Interviewer: What is the target?

Designer: An FHA domain-containing protein from Roseburia, possibly just one domain of it.

Interviewer: The target sequence is MKGKSKKKTNGEAGSIIIEPSEPPVVPKYDFSGQLAVYLLKGEREDDIPPCSIKLFGKSRKSISFDWVKDRCGIDYKLSDADKIRFTGGKDHTLCFKNTGYATIVKGNQILKRERKYSLCYGEKILLIFNNGGTEIELHYKNMKPSER

The starting binder, a 93-residue minibinder, is GREERRAEAAAAGREIERIASRLARNPEGYSEFESEARAVLRILMQLRQRVEDEESSEEDEEDIRRIDRLLLALVRLIREIRPIRRRLRAAAQ

Backbone model:
């Protein structure tokens, strides 16, 4: 039964007029650095070359891992890849959150779903996807001045 | 139920230990052992998803932590296969 809350959304038409500032949608920080992407193991043992995805210079928007994998030439579907999202963070960190069911490992820890984490330069995470346990390692790296 | 989930996790744990022991004794079998480990990985990830979807209590959070420890052990096991494979391929050339 869903007749309760829809009306309030309609009733908020007047308050929409009063809502000049949209609170949470815009990321506060630019992207820095780059991601080195390593396909480690999938259902097939493929030697897909690692790729580097330049993040420095991108405008203030979120990107998904689904976008990242497409740019790396990984054209097969990875379940919930679109549910792993990245944003720029304070002090050149890379923030991310997983709202899907991929497993993310950082060091000796499995990261919780629905929680925001960050990477400093040099840090790595391992992504493990449900479609056969495909493993992708992400290495967050600085860019040399000549590469910017 | 919960008892079934815990039995599944315990069985996965025993299988991880069995695979690790067999890999240590006979590293030449690494391809078979990797395939077995990845099958356990799929089982544990699916189990974790079911527990999260059904999560309603603090005991479910503890079950998730147990599954996560097994997942970490399994990831380490799979990672150990990579240098073994490299060494054995190099020796065969």
């Amino acid at each position: 039964m869903k007749g309760k809350s829809k009306k309030k959304t309609n009733g908020e038409a007047g308050s929409i007029i009063i809502e000049p500032s949209e609170p949470p949608v815009v990321p506060k920080y630019d992207f820095s650095g780059q991601l080195a992407v390593y396909l480690l193991k999938g259902e097939r043992e493929d030697d897909i070359p690692p790729c580097s995805i330049k993040l420095f210079g991108k405008s203030r928007k979120s990107i998904s891992f689904d976008w990242v994998k497409d740019r790396c030439g990984i054209d097969y579907k990875l379940s919930d890849a679109d549910k792993i999202r990245f944003t720029g963070g304070k002090d050149h960190t890379l923030c991310f959150k997983n709202t899907g069911y991929a497993t993310i490992v950082k060091g000796n820890q499995i990261l919780k779903r629905e929680r925001k984490y960050s990477l400093c330069y040099g840090e790595k995470i391992l992504l493990i996807f449900n479609n056969g346990g495909t493993e992708i390692e992400l290495h967050y790296k600085n860019m040399k001045p000549s590469e910017r | 139920g919960r008892e079934e989930r815990r039995a599944e996790a315990a069985a996965a744990g025993r299988e991880i230990e069995r695979i690790a022991s067999r890999l240590a004794r006979n590293p030449e079998g690494y391809s078979e052992f990797e395939s077995e480990a990845r099958a356990v990985l799929r089982i544990l990830m699916q189990l974790r998803q079911r527990v999260e979807d059904e999560e309603s209590s603090e005991e479910d959070e503890e079950d998730i932590r147990r599954i996560d420890r097994l997942l970490l052990a399994l990831v380490r096991l799979i990672r150990e296969i990579r240098p073994i494979r490299r060494r054995l391929r190099a020796a065969a050339q």

Where does it sit?

Designer: Its second and third helices lie across target strands bearing T103, I128 and E135, and loops bearing Y101, I110 and R113. Every structure and outcome here is a computed prediction of that interface, not a measurement.

Interviewer: What happens with E52N and R89Y in the binder?

Designer: The mutant ranks worse than the start, our running best. E52 in helix 2 loses its salt bridge to target R113, and R89 in helix 3 loses its bridge to target E45. Neutral replacements cannot pair charges, though either loss could be responsible.

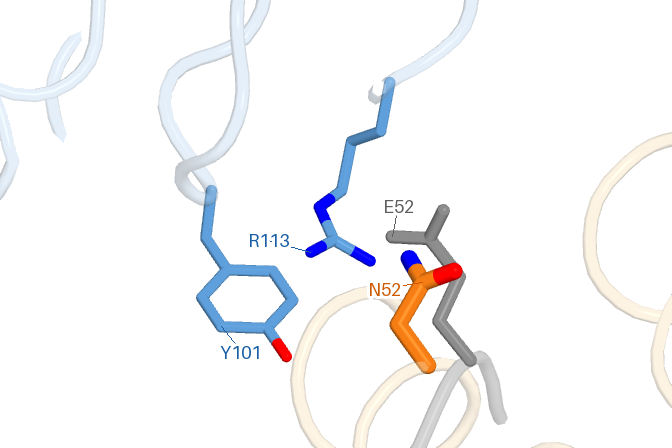
E52N near target Y101 and R113, with the old side chain gray, the new one orange and target residues blue. In every panel, a dashed line is a polar contact in that particular model; the text goes by what most predictions agree on, which may be fewer bonds.

Interviewer: And L41F, in helix 2?

Designer: It is expected to reduce affinity sharply. The leucine only grazes target I128, yet phenylalanine leaves no reliable pose. Perhaps the rigid ring needs more room than there is.

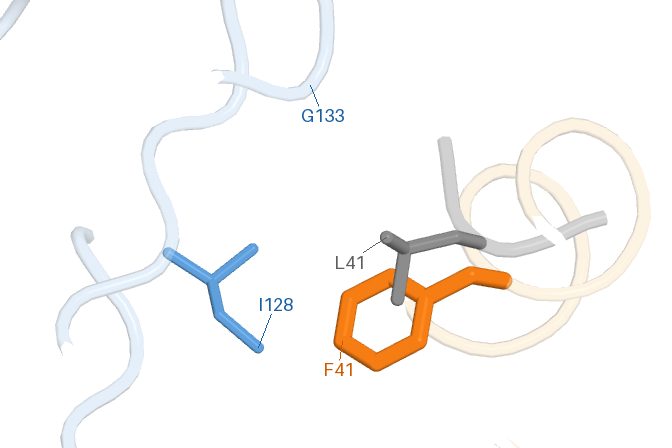
L41F near target I128 and G133.

Interviewer: What about E52D with L72E?

Designer: That is a large predicted loss. D52 keeps the bridge to target R113. In helix 3, E72 rests on target N108, Q109 and I110 as leucine does, adding a hydrogen bond to the I110 backbone. But the pose shifts, and a charge against that greasy isoleucine may be costly.

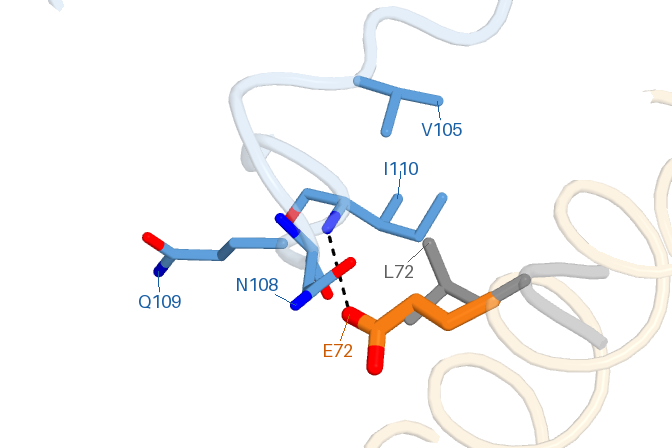
L72E near target V105, N108, Q109 and I110.

Interviewer: How do E34D and R79P fare?

Designer: Predicted binding is weaker. In helix 2, position 34 goes from brushing target K41 to a salt bridge, and binder R82 gains one with target E135. However, R79's bridge to target E137 disappears, and proline may distort helix 3.

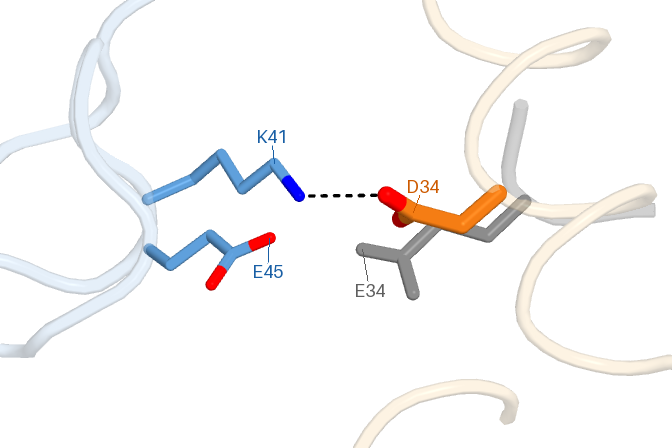
E34D near target K41 and E45.

Interviewer: Q49M together with V75T?

Designer: This mutant ranks worse. M49 in helix 2 lies against target Y101, as glutamine does. In helix 3, valine skims target L126 and I128, while the more polar threonine skims only I128. Such small contact changes don't explain the result.

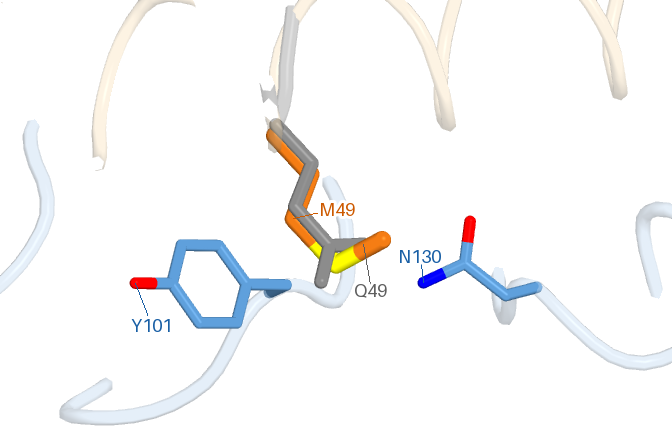
Q49M near target Y101 and N130.

Interviewer: What do L72T and R79I do?

Designer: The mutant is predicted to bind far more weakly, with no dependable pose. The swaps remove the leucine lying on the target's I110 loop and the arginine paired with target E137. Both replacements are also beta-branched, which helices tend to dislike.

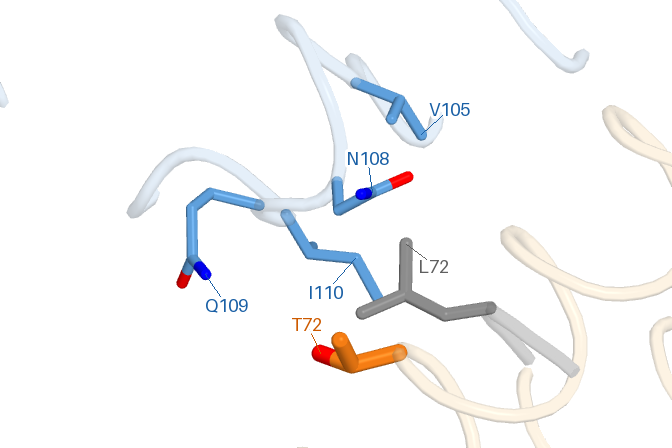
L72T near target V105, N108, Q109 and I110.

Interviewer: And R38Y with R48M, both in helix 2?

Designer: Predicted binding is much weaker, and the placement is uncertain. R38 has a salt bridge to target E135 that tyrosine cannot make, whereas R48 only brushes target I110. That makes R38Y the likelier cause, but it isn't isolated.

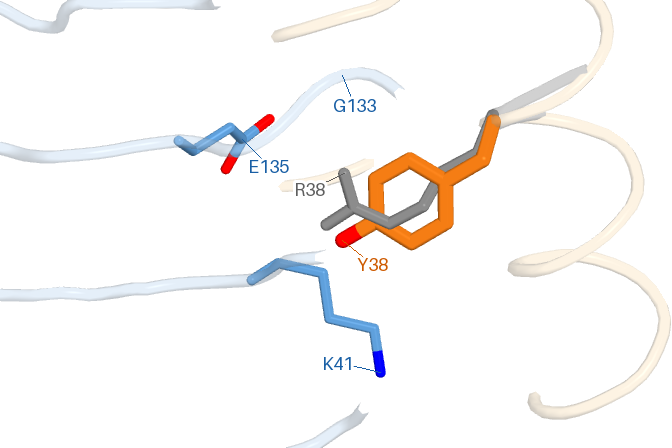
R38Y near target K41, G133 and E135, with the variant laid onto the earlier design's pose.

Interviewer: What about P83E?

Designer: It is expected to enhance affinity and becomes the running best. Neither residue at 83 makes lasting target contact, but neighboring R82 gains a salt bridge to target E135. Removing proline plausibly steadies helix 3. The same bridge appears in the E34D and R79P mutant, so it guarantees nothing alone.

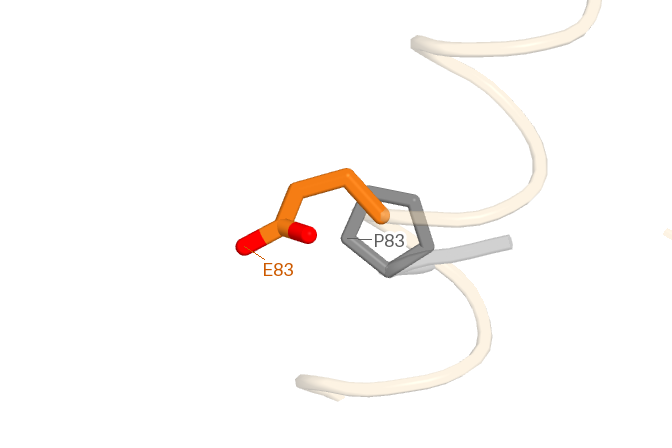
P83E, with no target residue close enough to draw.

Interviewer: With E83 in place, how do I16T and Q49N fare?

Designer: They bring a predicted gain, and both are carried forward. Position 16, in helix 1, has no steady target contact either way. N49 stays against target Y101 and adds a hydrogen bond to its backbone. Binder R48 now settles on target I110, and E52 rests against target R113 and hydrogen-bonds to its backbone. The shorter amide may let helix 2 seat more closely, though I16T could contribute.

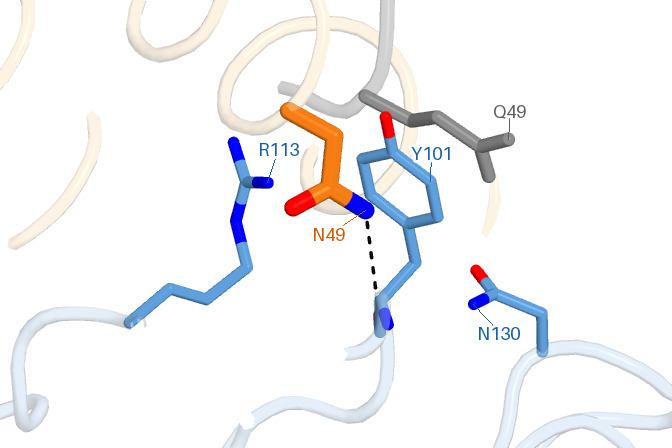
Q49N near target Y101, R113 and N130.

Interviewer: Then M45R and R76P?

Designer: The pair ranks worse than the new running best. M45 in helix 2 nestles against target T103, I128 and N130. Arginine adds hydrogen bonds to target T103 and N130 and the backbones of Y101 and I128, yet binder R82 loses its packing on target L40. Position 76 makes no lasting contact, before or after. A buried charge or a proline in helix 3 could outweigh the new bonds.

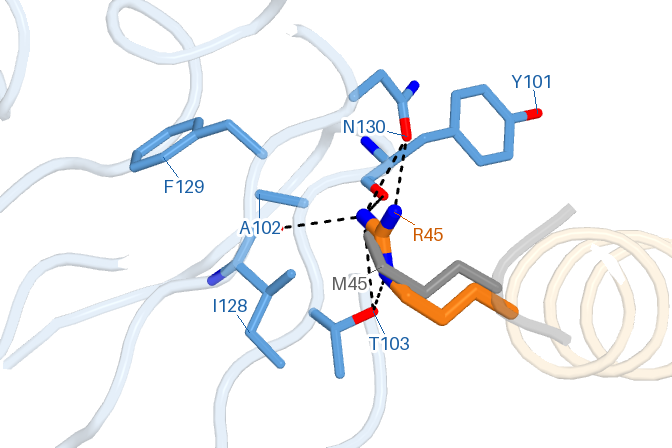
M45R near target Y101, T103, I128 and N130.

Interviewer: What happens with D53R and R86Y?

Designer: They are expected to reduce affinity. D53, in helix 2, packs against and hydrogen-bonds to target Y101 and pairs with target R113. Arginine merely grazes Y101 and may repel R113. The R48 packing and E52 backbone bond also go. In helix 3, Y86 adds only a faint touch on target D46.

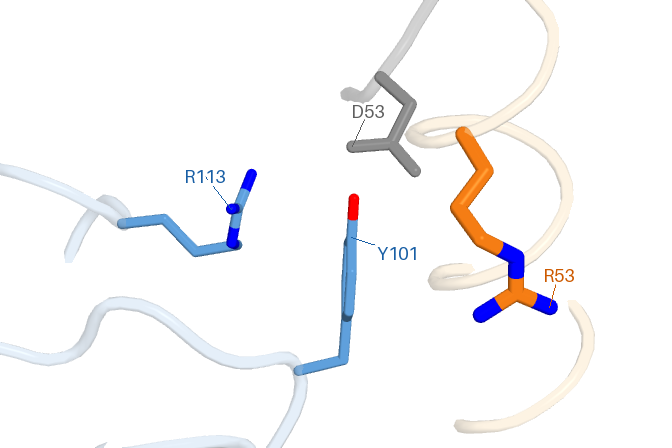
D53R near target Y101 and R113.

Interviewer: S21G with V51A?

Designer: Predicted binding is about unchanged, so the running best stays. These positions, in helices 1 and 2, have no steady target contact with either old or new side chains, which may explain the tolerance.

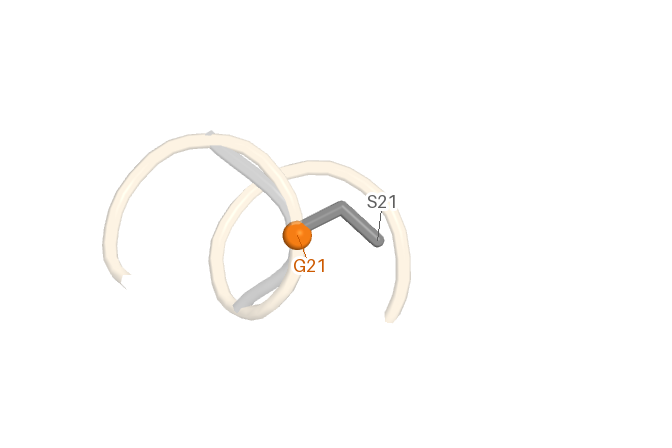
S21G, with the old binder laid onto the new pose and no target residue close enough to draw.

Interviewer: How about L72F and R89K?

Designer: The mutant ranks far worse. Phenylalanine keeps leucine's contact with target N108 but loses I110, and lysine gives up arginine's light touch on target E43 and E45. Binder N49 and E52 both lose their backbone hydrogen bonds, suggesting a disturbance that reaches helix 2.

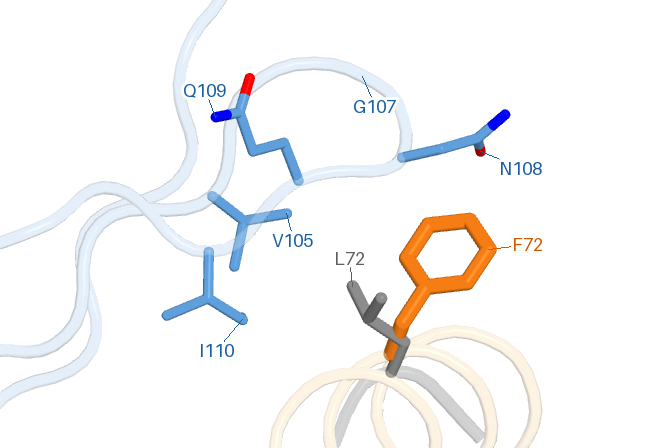
L72F near target V105, N108 and I110.

Interviewer: And N49D with R89A?

Designer: The predicted loss is large. D49 still lies on target Y101 but trades the backbone hydrogen bond for one to target N130, and binder E52 loses its backbone bond too. Aspartate lacks asparagine's amide donor, which may matter more than A89 dropping faint contacts, though the swaps aren't separated.

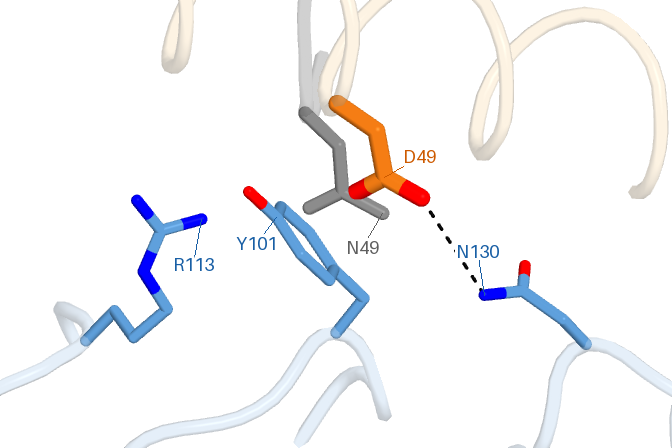
N49D near target Y101, R113 and N130.

Interviewer: What does V75I do?

Designer: It ranks about level and isn't kept. Valine skims target L126 and I128, while isoleucine packs properly against I128. The extra hydrophobic contact seems to fit without adding much.

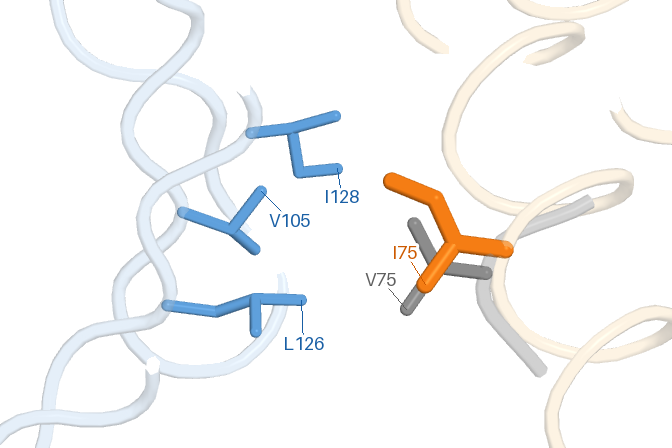
V75I near target V105, L126 and I128.

Interviewer: And L72W?

Designer: It is predicted to bind much more weakly. Tryptophan reaches target V105 and keeps N108 but leaves I110, and binder E52 loses its backbone bond to target R113. This swap stands alone, and with the glutamate, threonine and phenylalanine mutants it suggests a spot suited to leucine's size, shape and nonpolar surface.

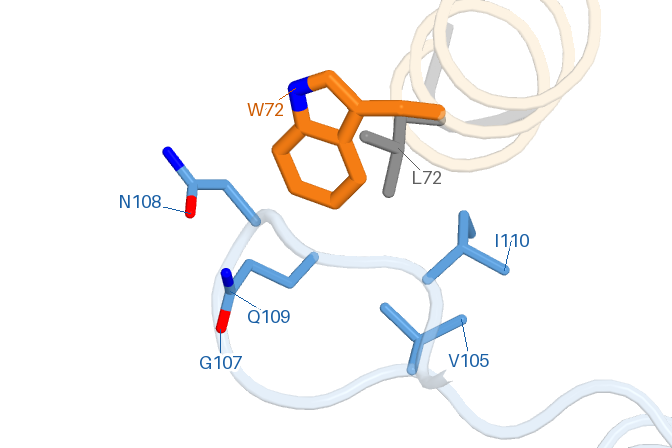
L72W near target V105, N108 and I110.

Interviewer: Which design is best overall?

Designer: The one carrying I16T, Q49N and P83E. It ranks far better than the start, and its predicted interface is confident.

Its sequence is GREERRAEAAAAGRETERIASRLARNPEGYSEFESEARAVLRILMQLRNRVEDEESSEEDEEDIRRIDRLLLALVRLIREIREIRRRLRAAAQ

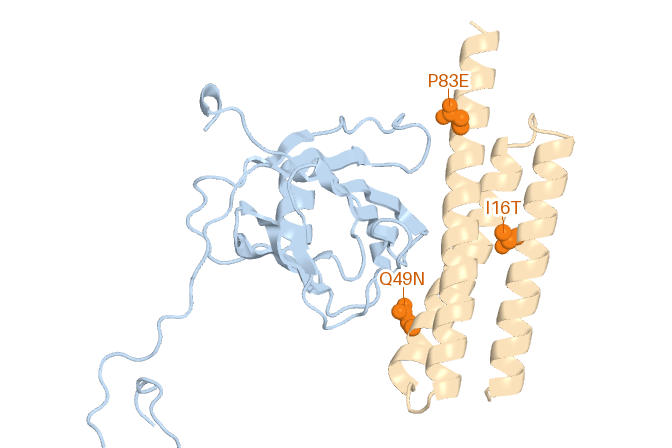
The final complex, with the target pale blue, the binder pale orange and side chains that differ from the start as orange spheres.

Interviewer: So what does this target want from a binder?

Designer: The predictions favor a nonpolar center of modestly sized side chains: binder L41 and M45 against target I128, and L72 against target I110, flanked by R48, D68 and L71. At one edge they favor an asparagine at 49 bonding to the target's Y101 backbone, with acidic residues at 52 and 53 facing target R113. At the other they favor arginines at 38 and 82 pairing with target E135.

They disfavor aromatic rings at 41 and 72 and proline in helix 3. On the evidence of paired swaps, they also disfavor charges at 45, 49 and 72 and a positive residue at 53. Extra hydrogen bonds alone don't ensure a predicted gain, and the favored designs keep both helices seated together.